# A nanobody against a helical face of a YlbF/YmcA protein

The surface this nanobody covers is built from helices, with a cluster of acidic side chains and a smaller nonpolar patch of methionine and alanine. It belongs to the control of competence regulator ComK, YlbF/YmcA, from Brotaphodocola catenula. All structures and outcomes here come from computer prediction, so real binding may differ.

Target sequence: MKREHSGEIGRRMYPVMQRFRERARAEFVLLQPKLREEMEEAAKASDHYAQLRLELDQRHCIDEMIEKITSAYECELNWTYMAGILDCLRFLEETDGGDFI

Starting nanobody: QVQLVESGGGLVQAGGSLRLSCAASGRTHSIRITGWFRQAPGKEREIVGAISPLGRNTYYADSVRGRVTISRDYAQNTVYLQMNSLKPEDTAVYYCAASKFVFSLSGFSEDNADYWGQGTQVTVSS

Co-folded model of the target and the binder:
């Protein structure tokens, strides 16, 4: 499958796979101990940020930045999930449905 | 500390609408994600949906998608759950919850919620 054709298939599958992405995240990804550790460190930083005495417009600006950055990362994560599915499908086609090992 | 107080629960007929409110007080700037959970009798608590800190993004569970809307009044530190086309299976105690750790709405869960309200009963009659 050409790279351009695979990219178009991925874009068409993206919205229909949302439920599967959400399930995979809840049942596997969020259970990883290393991710839990990283989230705990981020929470400590968030607490320090919350204790700063900022003017309302400064806090709004920073919260806007955080929200946009996390939205961009979530978008990348969702596309990475799709790319992994496409890689798996290509791998299976090349190995006749997992006949190797 | 953060305190969350739910209000707006009650009895409503099937097909009706109800709006729940979650007022936050205390160190509210520590809240990153706010959301709603519900627990029907004899069942496990389940997520209904969540909203980002500035209200720009929302998440809804499949069981309620298309029937509920979560919104936020940032100045009042209040999050709302608007429920439409209510069904008897929506009968539950509804809880407001918030997290200071999660930056992703799809990652918000009961296990990473730091603050919980006491709950408000919603009863949908046939």
């Amino acid at each position: 499958m050409k790279r351009e054709h695979s990219g178009e298939i991925g874009r068409r599958m993206y919205p229909v796979m949302q439920r599967f992405r959400e399930r995979a995240r809840a049942e596997f990804v969020l259970l990883q101990p290393k991710l839990r550790e990283e989230m705990e460190e981020a929470a400590k930083a968030s607490d320090h940020y919350a204790q700063l005495r900022l003017e309302l417009d400064q806090r709004h600006c920073i919260d806007e930045m955080i929200e946009k950055i996390t939205s961009a990362y979530e978008c990348e994560l969702n596309w990475t999930y799709m790319a992994g599915i496409l890689d798996c499908l290509r791998f299976l086609e090349e190995t006749d449905g997992g006949d190797f090992i | 500390q953060v305190q969350l107080v739910e209000s707006g629960g009650g009895l409503v007929q099937a097909g009706g609408s109800l709006r729940l409110s979650c007022a936050a007080s205390g160190r509210t700037h520590s809240i990153r994600i706010t959301g709603w959970f519900r627990q029907a009798p004899g069942k496990e608590r389940e997520i209904v949906g969540a909203i980002s800190p500035l209200g720009r993004n929302t998440y809804y569970a499949d069981s309620v998608r298309g029937r509920v809307t979560i919104s936020r009044d940032y100045a009042q530190n209040t999050v709302y759950l608007q429920m439409n086309s209510l069904k008897p299976e929506d009968t539950a105690v509804y809880y407001c919850a918030a997290s200071k750790f999660v930056f992703s709405l799809s990652g918000f869960s009961e296990d990473n919620a730091d603050y919980w309200g006491q709950g408000t009963q919603v009863t949908v009659s046939s």

Residues are numbered sequentially along each chain, without an antibody numbering scheme. Every mutation is in the binder, and each design is compared with the current lead. The starting nanobody, which cannot be placed reliably on the target, is the first lead.

## CDR2 and CDR3 along the helices

With R56Y in CDR2 and L105H in CDR3 installed, the nanobody is predicted to be a superior binder. A defined pose emerges, in which binder Tyr56 lies against target Glu64, Glu67 and Lys68, hydrogen-bonds to Glu64, and reaches Glu67 through its backbone. Tyrosine suits such a surface because its ring can rest on the carbon stems of charged side chains. Binder His105 only grazes target Glu22 and Glu74, though neither mutation is tested alone. Both carry forward.

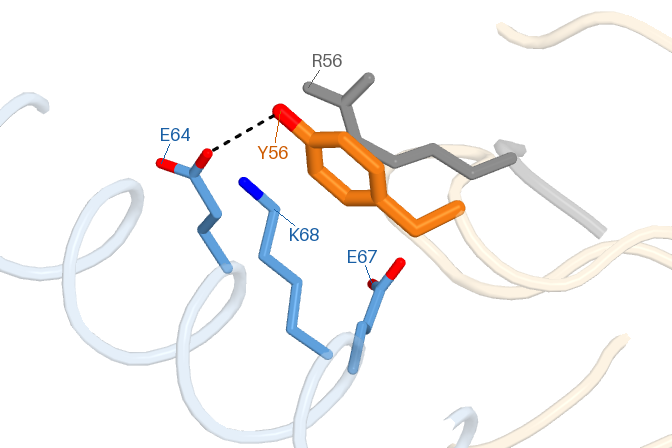
R56Y beside target Glu64, Glu67 and Lys68, with the old side chain gray, the new one orange and target residues blue. Dashes in these pictures mark polar contacts in a single prediction; some don't hold up in repeat predictions, and the text doesn't count them.

Binding-wise, the variant with S52G in CDR2 and F103L in CDR3 is predicted to be about unchanged. Glycine gives up the hydrogen bond and close fit that binder Ser52 has with target Glu67. Binder residue 103 moves from target Ile66 to Leu35 and Met39, while binder Arg32 trades a hydrogen bond to target Ser46 for a salt bridge with Asp63. Gains and losses may cancel, and the current lead stays.

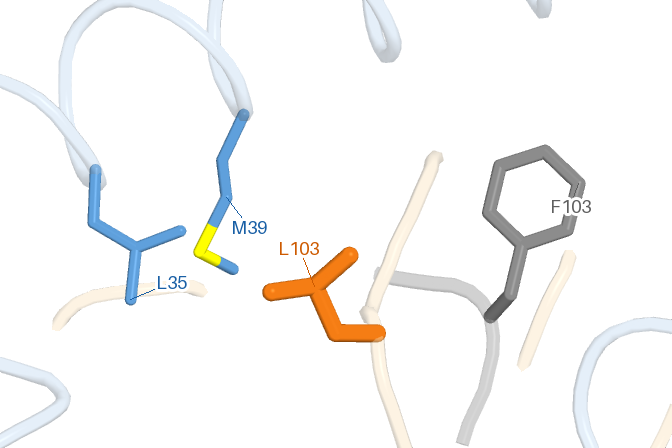
F103L with target Leu35 and Met39, the old binder laid onto the new pose.

Note: S52K with L54Y, both in CDR2, is expected to weaken the complex greatly. No reliable pose remains. In the current lead, binder Ser52 sits against target Glu67, and binder Leu54 fits among target His60, Asp63, Glu64 and Glu67. Lysine might seem a natural partner for these acids, but both replacements are larger and plausibly crowd the loop.

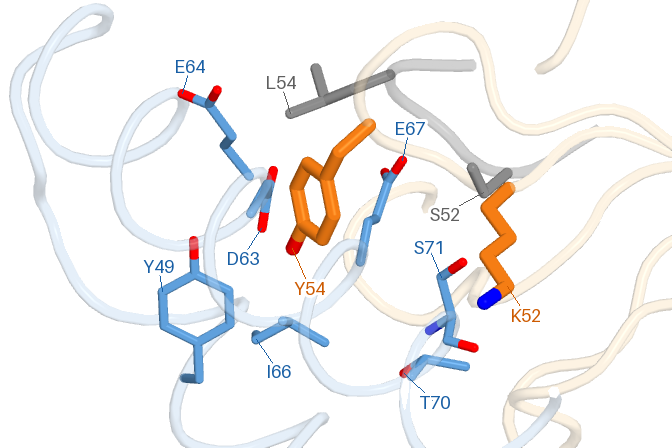
L54Y and S52K laid onto the earlier pose, near target Asp63, Glu64, Ile66 and Glu67.

## CDR1 and its neighboring loops

With R32M in CDR1 and S52I in CDR2 installed, the nanobody is predicted to be a far inferior binder. Its placement becomes uncertain. The original side chains both form hydrogen bonds, binder Arg32 to target Ser46 and binder Ser52 to target Glu67. Methionine and isoleucine cannot donate these bonds, and the branched isoleucine may also be too bulky.

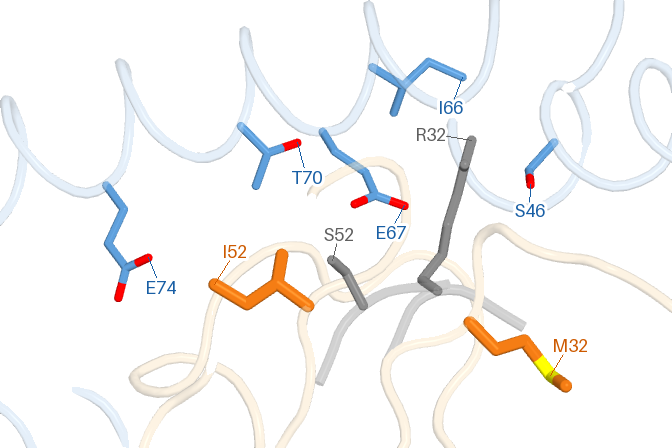
S52I and R32M laid onto the earlier pose, near target Ser46, Ile66 and Glu67.

Binding-wise, the variant with R32L in CDR1 and G107H in CDR3 is predicted to be impaired. Again there is no dependable pose. Leucine removes the charge of binder Arg32 and its ability to bond to target Ser46, whereas binder Gly107 only brushes target Leu30 in the current lead. Losing arginine is the more obvious suspect, but the pairing leaves this open.

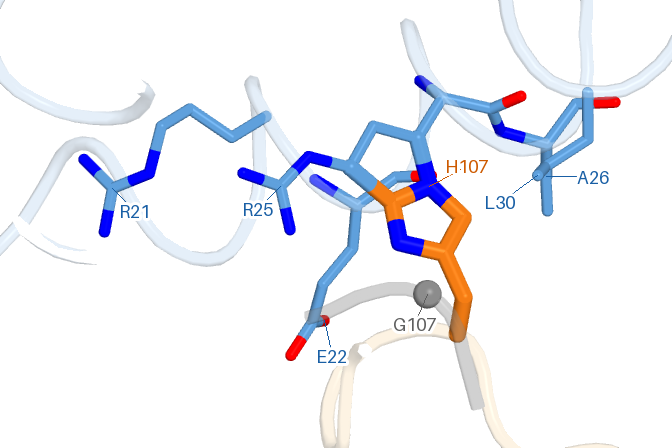
G107H near target Arg21, Glu22, Arg25, Ala26 and Leu30.

Note: S30R in CDR1 with S106P in CDR3 is expected to weaken the complex. The pose becomes unreliable, although both serines are peripheral: binder Ser30 skims target Asp47 and Ala50, and binder Ser106 skims target Arg25 and Glu74. Such light contacts do not explain the result. Proline restricts the backbone, so an altered loop shape is one possibility.

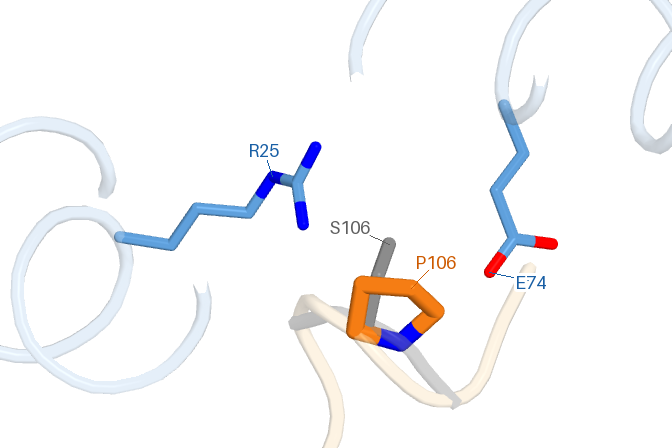
S106P laid onto the earlier pose, near target Arg25 and Glu74.

## CDR2 at the acidic cluster

With L54S and Y56S installed in CDR2, the nanobody is predicted to be an inferior binder. It no longer settles into a clear position. In the current lead, binder Leu54 and Tyr56 together cover the target from His60 to Lys68. Serines offer much less surface, and shrinking both residues probably leaves too little to seat the loop.

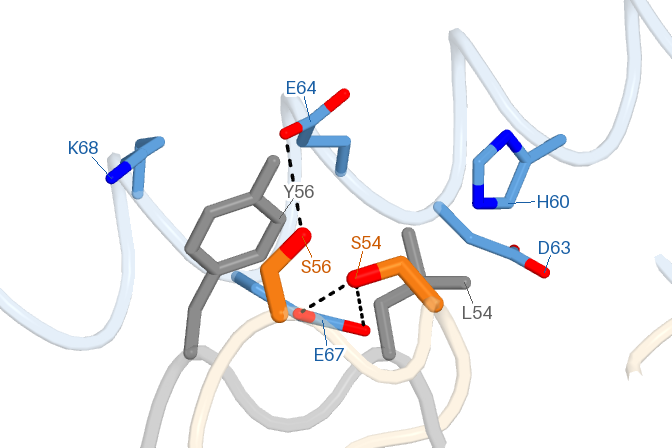
L54S and Y56S near target His60, Asp63, Glu64, Glu67 and Lys68.

Binding-wise, the variant with L54A in CDR2 and F103L in CDR3 is predicted to be improved. Binder Ala54 covers less than leucine but still touches target Asp63 and Glu64 and keeps its backbone bond to Glu67. Binder Leu103 leaves target Ile66 for Met39, a good nonpolar match.

Elsewhere, binder Arg32 switches from target Ser46 to a salt bridge with Asp63, binder Tyr56 shifts from target Glu64 to Ser71, and the binder's framework Tyr74 bonds to the backbone of target His60. The interface appears to reseat, and both mutations enter the current lead.

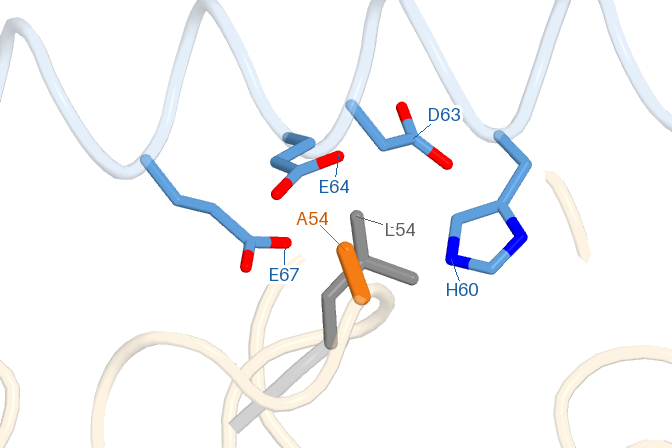
L54A beside target His60, Asp63, Glu64 and Glu67.

Note: A54S in CDR2 with L103F in CDR3 is expected to weaken the complex. Binder Ser54 adds a hydrogen bond to target Glu67, but binder Gly55 loses its backbone bond to that residue. Binder Phe103 returns from target Met39 to Ile66, while binder Tyr56 and Tyr74 lose their close fits with target Ser71 and Asp63, respectively. A new hydrogen bond need not pay for the rearrangement around it.

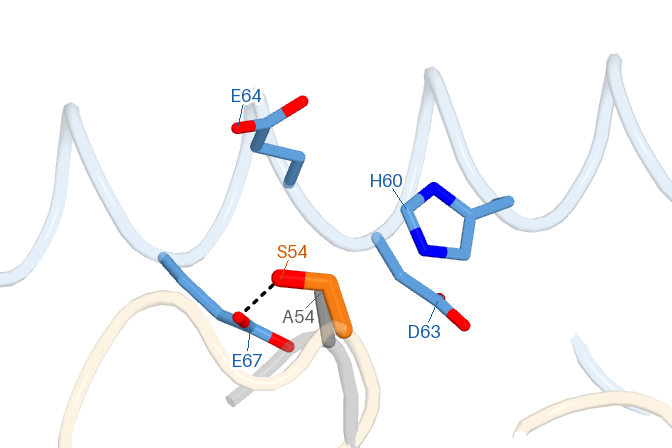
A54S beside target His60, Asp63, Glu64 and Glu67.

With G55L alone installed in CDR2, the nanobody is predicted to be a far inferior binder. No trustworthy pose survives. In the current lead, binder Gly55 hydrogen-bonds to target Glu67 through its backbone. Glycine needs little room and permits backbone angles that strain other residues, so leucine probably either collides with the target or distorts the turn.

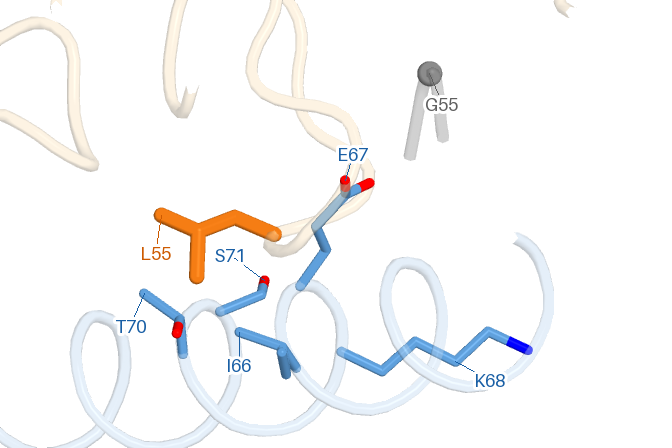
G55L laid onto the earlier pose, near target Ile66, Glu67, Lys68, Thr70 and Ser71.

Binding-wise, the P53R variant in CDR2 is predicted to be improved. Binder Pro53 makes only glancing contact with target Asp63 and Glu67. Arginine lies along Asp63 and forms a salt bridge with it, and its backbone, which has the amide hydrogen that proline lacks, bonds to Glu67. Binder Arg32 also gains a salt bridge with target Glu67, though binder Asn57 loses a bond to that residue's backbone. Added charge and a freed backbone donor both plausibly help, and P53R joins the current lead.

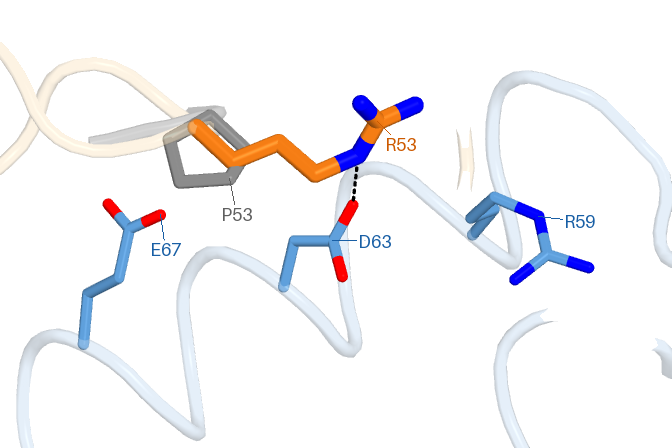
P53R beside target Arg59, Asp63 and Glu67.

## The acidic cluster and its flanks

Note: R53H in CDR2 with F101L in CDR3 is expected to weaken the complex. Binder His53, shorter and usually neutral, keeps the backbone bond to target Glu67 but loses the salt bridge with Asp63. Binder Phe101 spans target Met39, Ala42 and Ala43, whereas leucine reaches only Met39. Binder Arg32 also loses its bridge to target Glu67, and binder Tyr74 its bonds to the backbone of target Arg59 and His60. Either mutation could be costly.

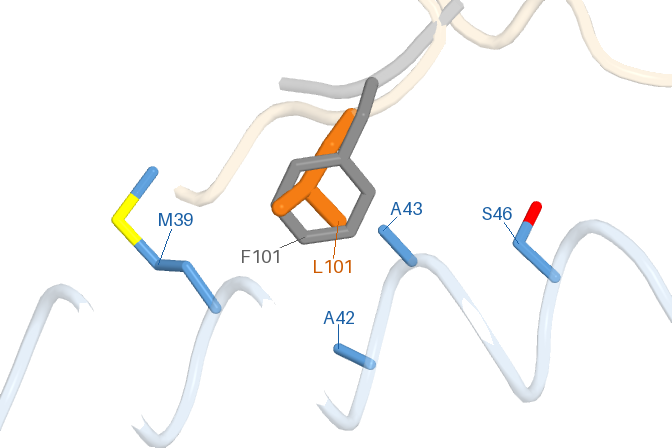
F101L beside target Met39, Ala42, Ala43 and Ser46.

With A54Q and N57Y installed in CDR2, the nanobody is predicted to be a far inferior binder. Binder Gln54 rests on target Asp63 and Glu67, no longer Glu64, while Tyr57 engages the target as little as the asparagine does. Binder Lys100 gains contacts with target Ser46 and Asp47, but target Glu67 loses its salt bridge with binder Arg32 and its bond to binder Gly55. The extra bulk may disturb the central bonding network.

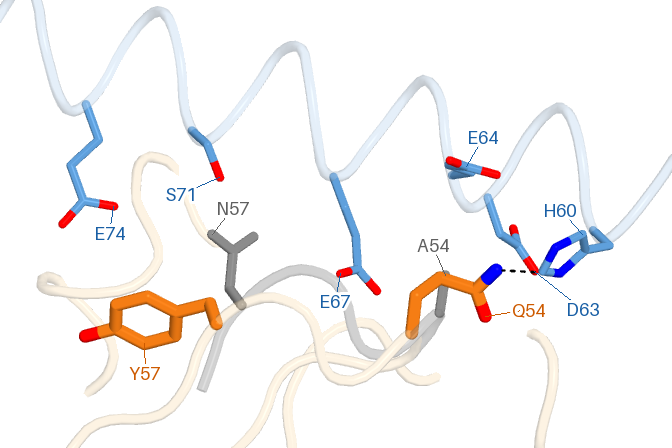
A54Q and N57Y near target Asp63, Glu64, Glu67, Ser71 and Glu74.

Binding-wise, the variant with R32H in CDR1 and S106P in CDR3 is predicted to be severely impaired. Binder Arg32 bridges target Asp63 and Glu67, whereas histidine manages only a hydrogen bond to target Ser46. Binder Ser106, which in the current lead bonds to target Glu74, becomes a proline that just brushes Glu22. Both mutations remove partners for the target's acids, which probably contributes to the drop.

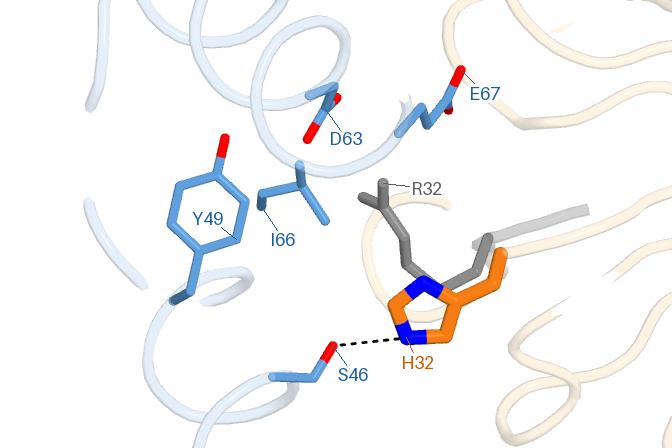
R32H near target Ser46, Tyr49, Asp63, Ile66 and Glu67.

Note: S30V in CDR1 with G55R in CDR2 is expected to weaken the complex greatly. The binder cannot be placed with any certainty. Binder Ser30 has only a faint contact with target Ala50 to lose, while binder Gly55 bonds to target Glu67. The result echoes G55L, suggesting that a large side chain fits poorly here even when its charge complements the target.

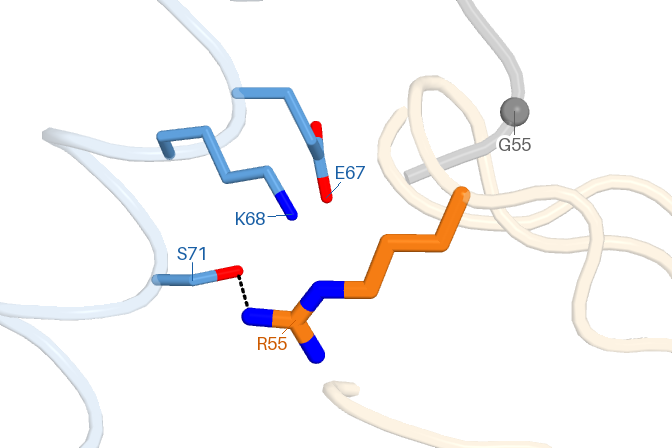
G55R laid onto the earlier pose, near target Glu67, Lys68 and Ser71.

With G107Y installed in CDR3, the nanobody is predicted to be a roughly equivalent binder. Binder Gly107 has no persistent target contact, and tyrosine comes to rest against target Arg25. Aromatic rings often pair well with arginine, but this peripheral contact seems to add little. The current lead stays.

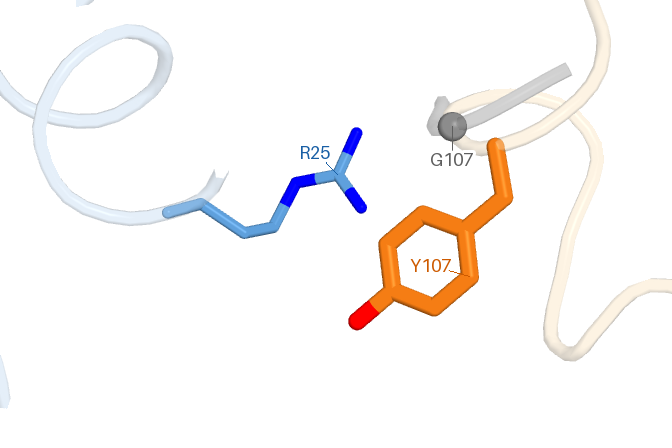
G107Y beside target Arg25.

## What this surface asks of a binder

The best design carries P53R, L54A, R56Y, F103L and L105H. It is predicted to bind far better than the start, with moderate confidence in the modelled interface.

Final nanobody: QVQLVESGGGLVQAGGSLRLSCAASGRTHSIRITGWFRQAPGKEREIVGAISRAGYNTYYADSVRGRVTISRDYAQNTVYLQMNSLKPEDTAVYYCAASKFVLSHSGFSEDNADYWGQGTQVTVSS

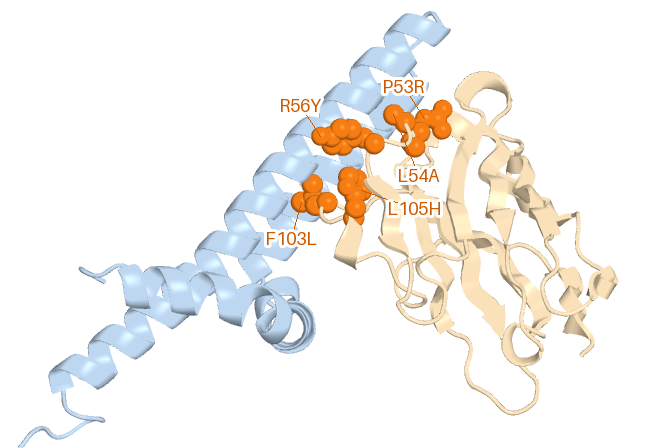
The final complex, with the target pale blue, the binder pale orange and side chains that differ from the start as orange spheres.

The predictions favor a binder centered on target Asp63 and Glu67. Long, positive side chains at binder positions 32 and 53 supply salt bridges, while Ser52 and the backbone of residues 53 to 56 hydrogen-bond to Glu67. That loop does best with a small residue at 52, alanine at 54, glycine at 55 and tyrosine at 56.

Around this center, the predictions favor nonpolar binder residues, Phe101 and Leu103, over the patch at target Met39. The binder's framework Tyr74 and CDR1 His29 cover the region around target Arg59, and binder His105 and Ser106 meet target Thr70 and Glu74, respectively.

The changes to avoid are large side chains at binder position 55 and, judging from paired mutations only, added bulk at 52 or 54, replacement of either interface arginine, and proline at 106.